# A helical minibinder against a DUF4157 domain

This site on a DUF4157 domain-containing protein from Pseudomonadota posed a problem of mixed chemistry. Aromatic and aliphatic side chains lay among amides and flexible charged groups, so a binder had to cover nonpolar surface without leaving polar groups stripped of water and unpaired.

Target sequence: MLDQEIVNFLISWINENTIYREVLLNLEIIDLELEELQFKACKGRCPILAFFFPPNIIYIAKLNFENICNQSILLHEIIHVFQYQSGNEMQNVFKEKEAYEIQNKFLINESLKNGYFEQLNVKKCRSIQSNVLK

Starting binder, 92 residues: HLTPALRALLEDFKAEVEIHREINEARGGPGALSADEVSDVLLKELEKLVVKYADQLTKEDDDFLGRMYAMLEDIPLTFQEVIDILEEILAQ

Modelled complex:
């Protein structure tokens, strides 16, 4: 189950380590069973673990959020909420690029801080799962 | 169905990826790009093309390209695998 303390930690981390300092209004994080998540995102055609639904909803799979990798997947979607609420008009490619850059910074910083050296391979901590695309 | 601008962008992208595939194959063996290096090349080429076509893209095109960016970042694909995916999309 997603703990509000973890959500609060991630928002505080973003406020302290990025340009995003706003209070997020009406943020809703809804955890779903994986099949329901994928149906809602893409009618079952994409193997994702999380997505942002504008203006304020994150849908995410039921993951173990004590795992820093899974925290980073949620953090990525929280950046999209900040991007939306800040009125950012960047093309979505650049919104994704920014979110990945921040996610990678989080993974590196928290891995070094907490001794999780295996998390330094940031590509292992991604929402889209390659083994189900085919 | 693809808008004309998105089709042109994806055809340009496929052509750039084909060039990178040929260069990578010519290097061969220890000179070949790693999966992470392939991903970085793909993302940079897509960024350039999204800028080139910016004023012609619809909101739906923009959303599609954002999802493509995420796929290319998240999934370790070879250049040939990307070409195959683009061919499927362009066949619509």
């Amino acid at each position: 189950m997603l703990d509000q303390e973890i959500v609060n930690f991630l928002i505080s981390w973003i406020n302290e380590n990025t340009i995003y300092r706003e209070v997020l209004l009406n943020l809703e994080i809804i955890d779903l069973e994986l099949e329901e998540l994928q149906f809602k995102a893409c009618k079952g055609r994409c193997p994702i673990l999380a997505f942002f639904f504008p203006p304020n909803i994150i849908y995410i799979a039921k993951l173990n959020f004590e795992n820093i990798c899974n925290q980073s997947i949620l953090l990525h979607e929280i950046i999209h909420v900040f991007q939306y609420q800040s009125g950012n008009e960047m093309q979505n490619v650049f919104k994704e690029k920014e979110a990945y850059e921040i996610q990678n910074k989080f993974l590196i910083n928290e891995s070094l801080k907490n001794g999780y050296f295996e998390q330094l391979n940031v590509k292992k901590c991604r929402s889209i799962q390659s083994n189900v695309l085919k | 169905h693809l808008t004309p601008a998105l089709r042109a962008l994806l055809e340009d992208f496929k052509a750039e990826v084909e060039i990178h595939r040929e260069i990578n194959e010519a290097r061969g063996g220890p000179g070949a790009l790693s999966a992470d290096e392939v991903s970085d090349v793909l993302l940079k080429e897509l960024e350039k093309l999204v800028v080139k076509y910016a004023d012609q893209l619809t909101k739906e095109d923009d959303d599609f390209l954002g999802r493509m960016y995420a796929m290319l970042e998240d999934i370790p694909l070879t250049f040939q695998e990307v070409i195959d995916i683009l061919e499927e999309i362009l066949a619509q």

All structures and binding outcomes described here were computed, not measured. Each step made one or more swaps in the parent sequence, meaning the best design up to that point.

## The target's helical face

In step 1, Y69W gave a far weaker binder than the parent sequence, by the model's reckoning. Tyr69, on binder helix 3, had rested against target Val93, Glu96, Lys97 and Tyr100. The variant could not be placed reliably, perhaps because the larger indole did not fit among them.

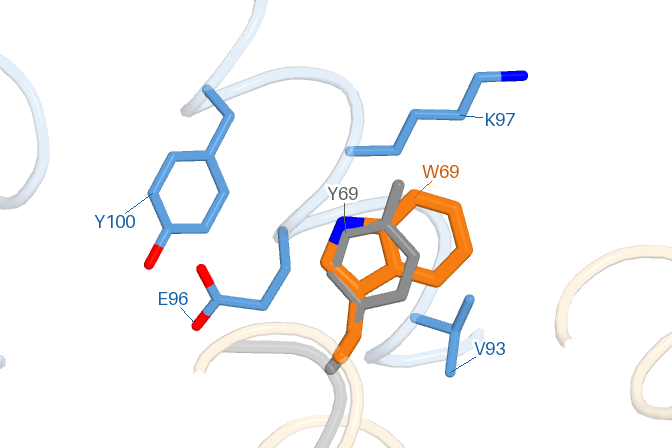
Y69W beside target Val93, Glu96, Lys97 and Tyr100, with the old side chain gray, the new one orange and target residues blue. Dashes in these pictures mark polar contacts in a single prediction; the text goes by what most predictions agree on, which may be fewer bonds.

Under Y69F in step 2, predicted binding was far worse. Phenylalanine kept the same target neighbors, although a backbone hydrogen bond between binder Val50 and target Gln91 disappeared. The tyrosine hydroxyl seemed to matter, but the ring's contacts did not show why.

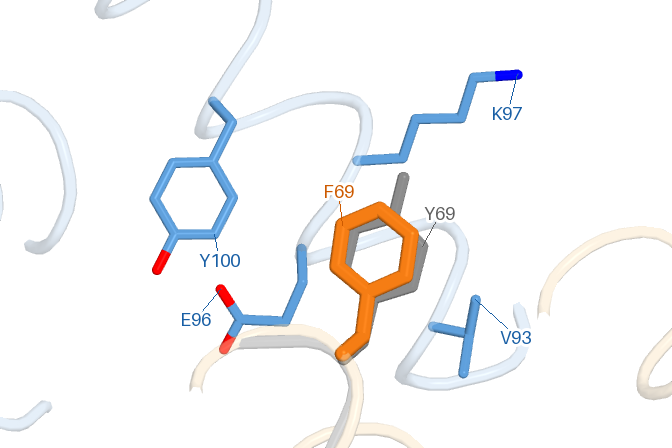
Y69F beside target Val93, Glu96, Lys97 and Tyr100.

The prediction for step 3 was that E47D would make binding much weaker. Glu47, on binder helix 2, had lain against target Phe94 and formed a salt bridge with target Lys97. No dependable pose emerged with aspartate, which kept the charge but may have lacked the reach.

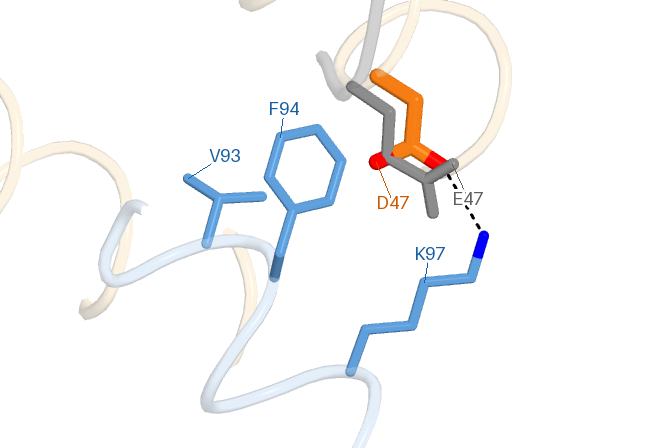
E47D with target Val93, Phe94 and Lys97.

## The flanks at target Lys123 and Gln91

D36N, in step 4, appeared neutral in the computation. Both aspartate and asparagine at this helix 2 position only grazed target Lys123, suggesting that the charge contributed little in this parent sequence, which was retained.

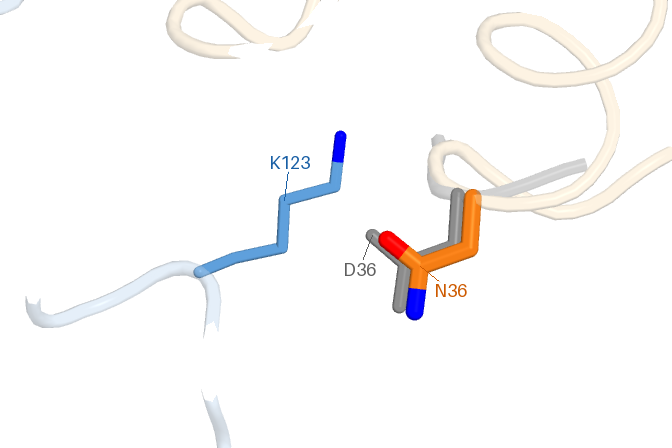
D36N near target Lys123.

Step 5 combined D36W, V50T and V51L on helix 2, and the model judged the variant a weaker binder. The tryptophan leaned on target Lys123 and the leucine still met target Phe94, but the threonine kept only target Val93, losing Gln91. Binder Asp74 also lost its salt bridge to target Arg126. No single swap could be blamed.

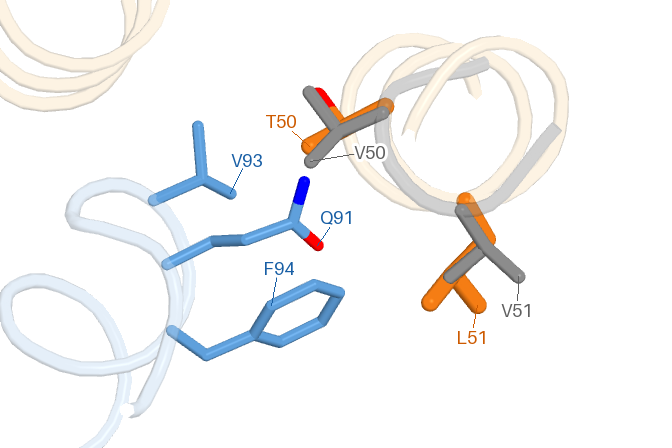
V50T and V51L with target Gln91, Val93 and Phe94.

With D63R in step 6, modelled binding was essentially unaffected. Either side chain at this helix 3 position merely brushed target Asn92, which probably explained the tolerance for reversed charge. Binder Asp62 gained a hydrogen bond to that asparagine, but the swap was not kept.

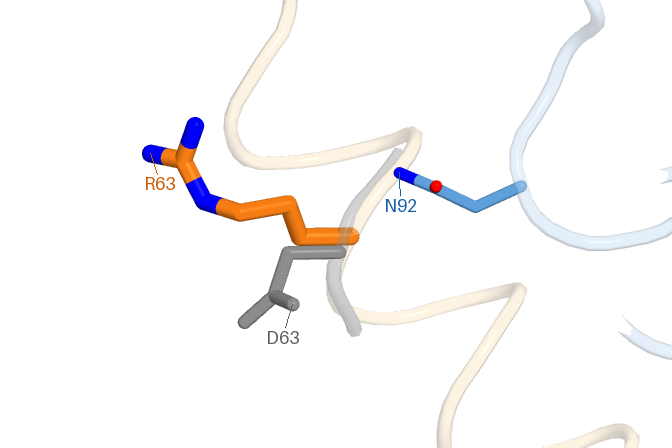
D63R near target Asn92.

In step 7, D62N was predicted to make binding far weaker. Asp62, on binder helix 3, had touched target Gln91 and hydrogen-bonded to the backbone of target Asn92. The new amide bonded to Gln91 and let go of Asn92, suggesting that a carboxylate was the better partner for that backbone.

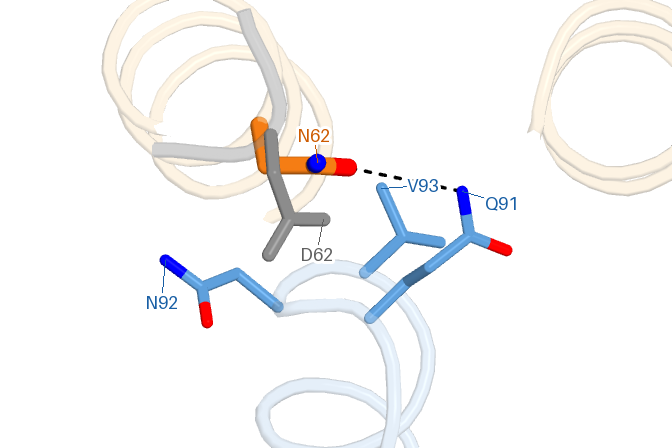
D62N with target Gln91, Asn92 and Val93.

## Around target Lys97 and Tyr100

D62N, E73D and D74Y, made together in step 8, appeared to compromise computed binding severely. Glu73 and Asp74, at the end of binder helix 3, had both paired with target Arg126, and Glu73 also with target Lys123. The variant had no trustworthy pose. Since D62N was very costly alone, the effect of the other swaps remained unclear.

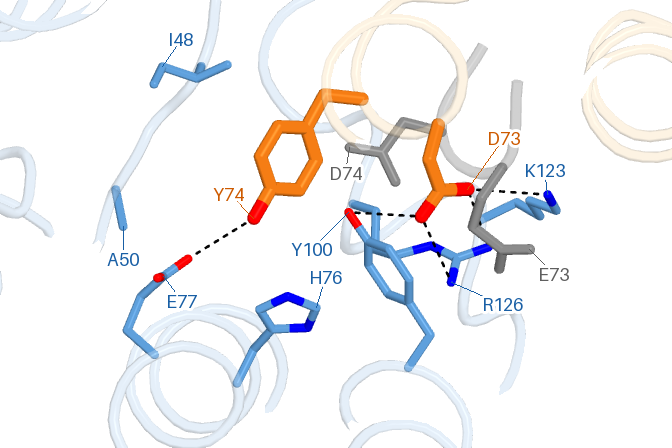
D74Y and E73D with target residues including Tyr100, Lys123 and Arg126.

The model rated Y69I, in step 9, a much weaker binder than the parent sequence. It could not settle the variant on the target, and branched isoleucine probably could not replace a flat ring across target Val93, Glu96, Lys97 and Tyr100. With the earlier swaps here, this pointed to a need for both tyrosine's shape and its hydroxyl.

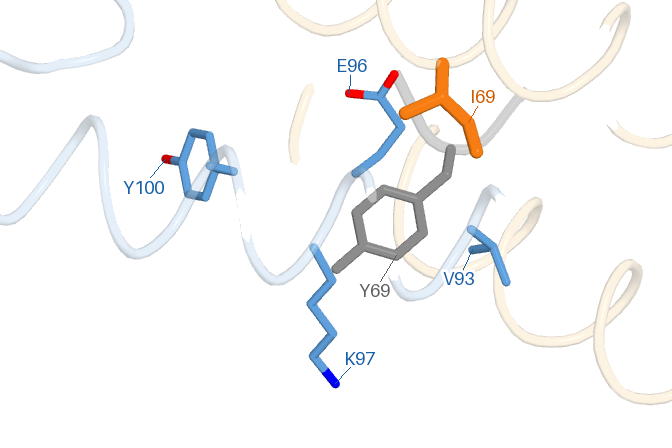
Y69I beside target Val93, Glu96, Lys97 and Tyr100.

Under E47Q in step 10, expected binding was far worse. Glutamine still lay against target Phe94 and Lys97 but could not form the salt bridge. Read alongside E47D, this implied that the position needed length and negative charge together.

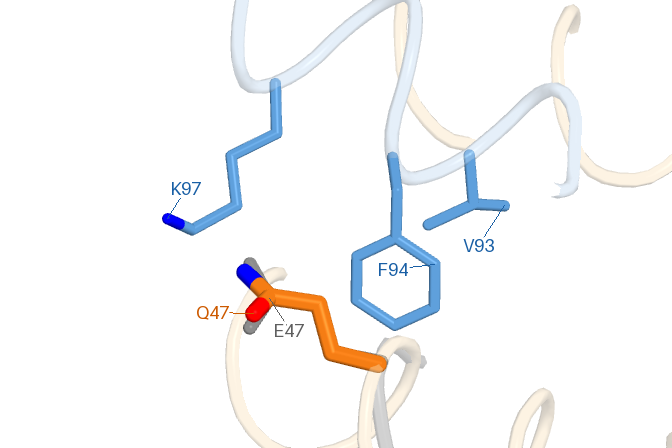
E47Q with target Val93, Phe94 and Lys97.

## The basic patch at target Lys123 and Arg126

Step 11 brought D62N, D74E and I75A, which the prediction said would weaken binding. Binder Asn62 again lost target Asn92. Binder Glu74 kept the hydrogen bond to target Tyr100, lost the salt bridge to Arg126, and bonded to the target backbone at Ser127 instead of Ile128. In the following binder loop, alanine gave up most of isoleucine's contact with target Ile128 and Ser130. The contacts did not explain why this set fared less badly than D62N alone.

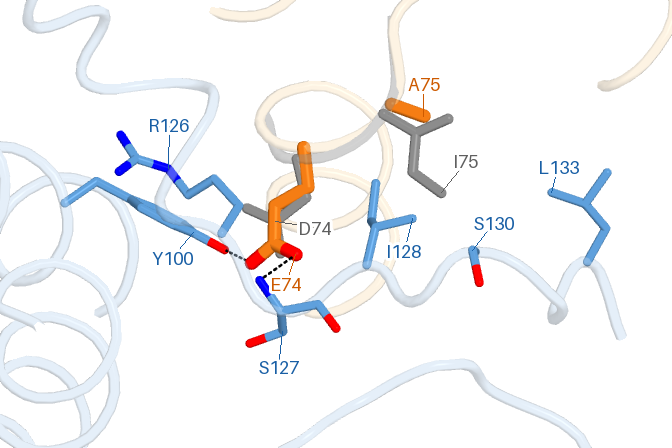
D74E and I75A with target Tyr100, Arg126, Ser127, Ile128 and Ser130.

In the computation for step 12, S39I appeared to impair binding. Ser39, on binder helix 2, had hydrogen-bonded to target Lys123, which isoleucine only skimmed. Binder Glu73 also lost its backbone hydrogen bond and packing with that lysine, so the small hydroxyl may have helped organize this corner.

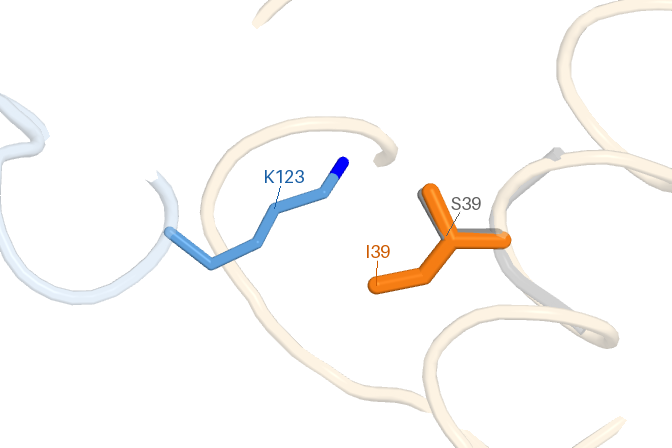
S39I near target Lys123.

E73M, in step 13, gave a stronger binder by the model's reckoning and became the parent sequence. Methionine gave up the salt bridges to target Lys123 and Arg126, but lay along target Tyr100, Val122 and Lys123 and made a backbone hydrogen bond with Arg126. Binder Asp36 now engaged Lys123 and paired with Arg126, while binder Asp74 lost its hold on that arginine. A flexible nonpolar chain plausibly suited the target's ring and lysine stem, with another acid available to meet the charge.

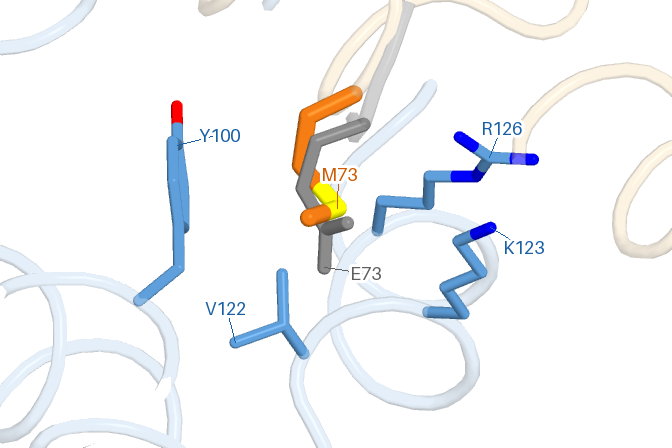
E73M with target Tyr100, Val122, Lys123 and Arg126.

With M71Q in step 14, predicted binding was about the same, and the swap was not carried forward. Neither residue at this helix 3 position made lasting contact with the target, so the added polarity probably went unfelt.

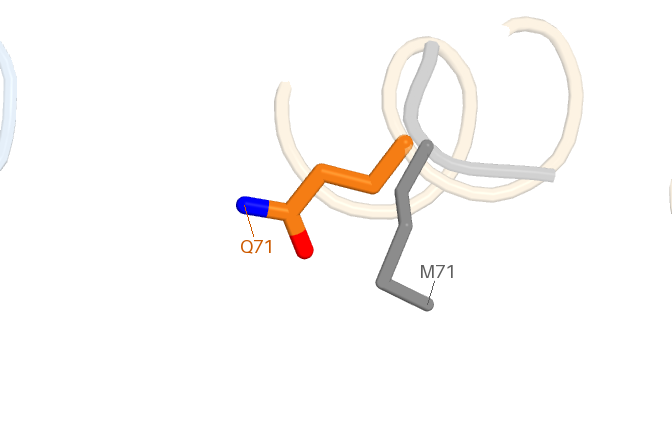
M71Q, with no target residue close enough to be drawn.

In step 15, A70G was expected to make binding weaker. Ala70, on binder helix 3, had lightly touched target Glu96 and Tyr100. Glycine reached only Tyr100, and the bridge from binder Asp36 to target Arg126 was lost. Glycine's flexibility may also have loosened the helix.

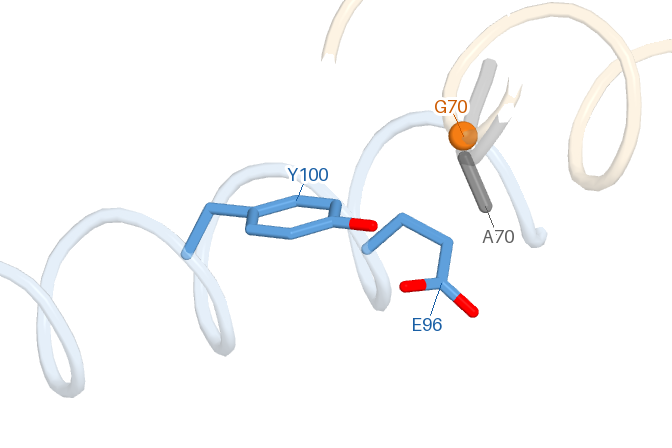
A70G near target Glu96 and Tyr100.

## Binder helix 2 and its surroundings

S39T, E47F and L57Y together appeared to compromise modelled binding in step 16. Binder Thr39 gained a hydrogen bond to target Arg126, and Tyr57, in a binder loop, gained one to target Gln91. Binder Phe47 still met target Phe94 and Lys97 but had no salt bridge, while binder Val50 and Val51 lost Gln91 and Phe94 respectively. The losses seemed to outweigh the gains, though no swap was isolated.

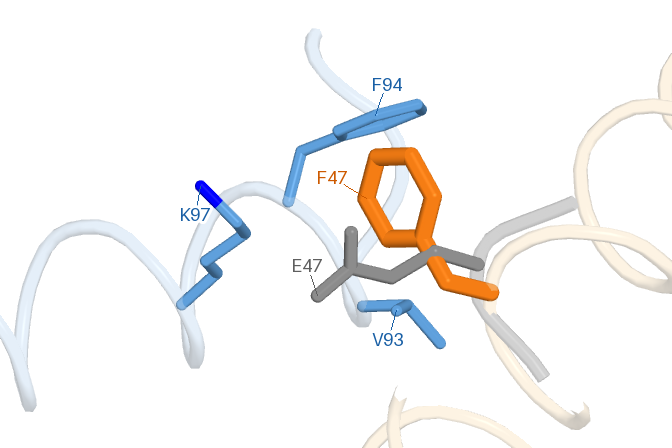
E47F with target Val93, Phe94 and Lys97.

Step 17 joined D40S, E47K and A54V, giving what the model considered a far weaker binder. Binder Asp40 and Glu47 had paired with target Lys123 and Lys97 respectively, while binder Ala54 sat at the edge of target Gln91. No reliable pose was found. Removing both acids and setting lysine opposite lysine was a plausible cause.

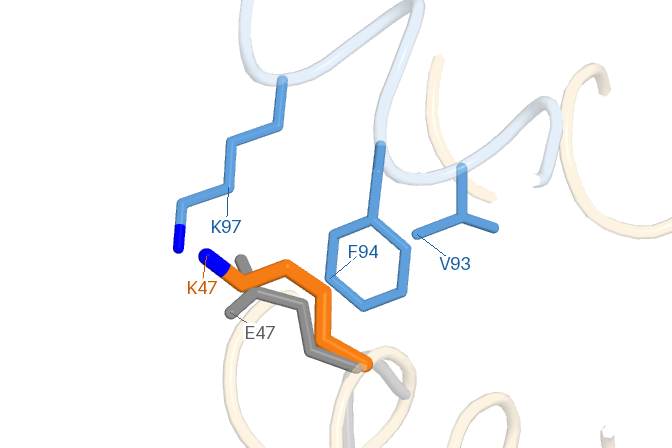
E47K, with the variant laid onto the earlier design's pose, beside target Val93, Phe94 and Lys97.

Under D55P, M73E and I75N in step 18, computed binding was worse. The binder's restored Glu73 kept target Tyr100 and the backbone bond with Arg126 but lost Val122 and Lys123. Binder Asn75 only brushed target Pro47, where isoleucine had nestled, and binder position 55 made no persistent contact either way. The result agreed with a preference for methionine at 73, although the other swaps may have contributed.

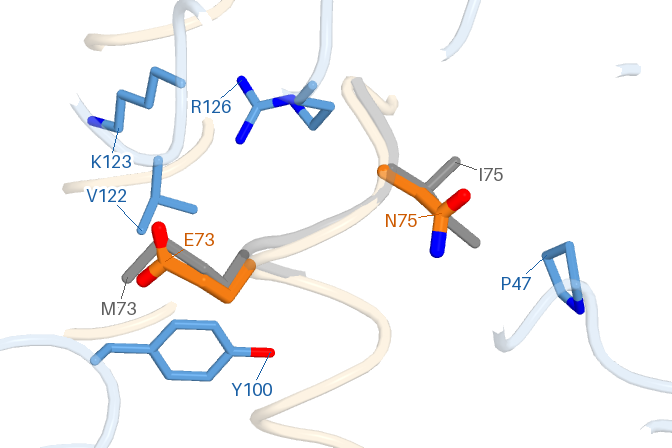
M73E and I75N with target Pro47, Tyr100, Val122, Lys123 and Arg126.

In step 19, L43V, V50A and D55P were predicted to make binding stronger, and all were kept. Binder Ala50 retained target Val93 and the backbone hydrogen bond with Gln91, though it no longer pressed against that glutamine. Binder positions 43 and 55 had no sustained target contact before or after. Binder Ala35, through a backbone bond, and Ser39 both gained hydrogen bonding to target Arg126, while binder Met73 lost target Val122. Helix 2 may have reseated, but no single swap could be credited.

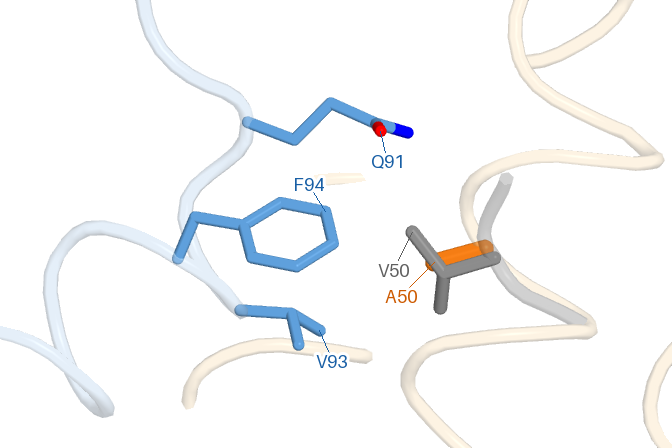
V50A with target Gln91, Val93 and Phe94.

## The whole interface

The best design carried L43V, V50A, D55P and E73M. It was predicted to bind far better than the starting binder, with a confidently modelled interface.

Final sequence: HLTPALRALLEDFKAEVEIHREINEARGGPGALSADEVSDVLVKELEKLAVKYAPQLTKEDDDFLGRMYAMLMDIPLTFQEVIDILEEILAQ

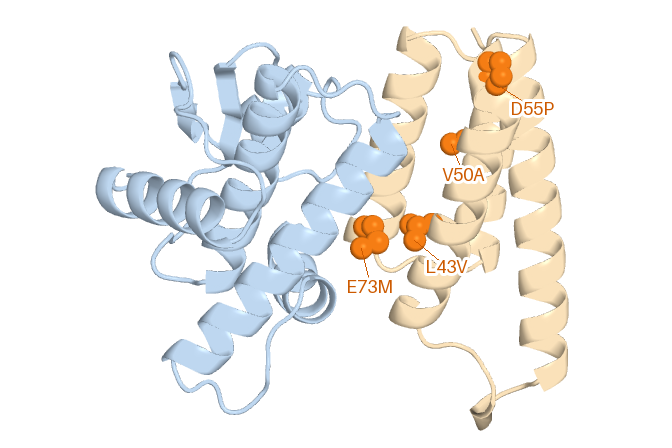
The final complex, with the target pale blue, the binder pale orange and side chains that differ from the start as orange spheres.

The predictions favored a binder anchored by tyrosine at 69 against the target's helical face, glutamate at 47 reaching target Lys97, and aspartate at 62 meeting the backbone of target Asn92. At the basic patch they favored methionine at binder position 73 against target Tyr100, with binder Asp36, Ser39 and Asp40 supplying polar partners for target Lys123 and Arg126. In the best design, small nonpolar side chains at binder positions 50 and 51 covered target Val93 and Phe94, and binder Asp74 hydrogen-bonded to Tyr100.

They disfavored even conservative swaps at the anchors, whether altering the ring at 69, shortening the acid at 47, or neutralizing 47 or 62. Isoleucine at 39 and glycine at 70 also carried a predicted cost, whereas peripheral binder positions 63 and 71 tolerated the swaps tried.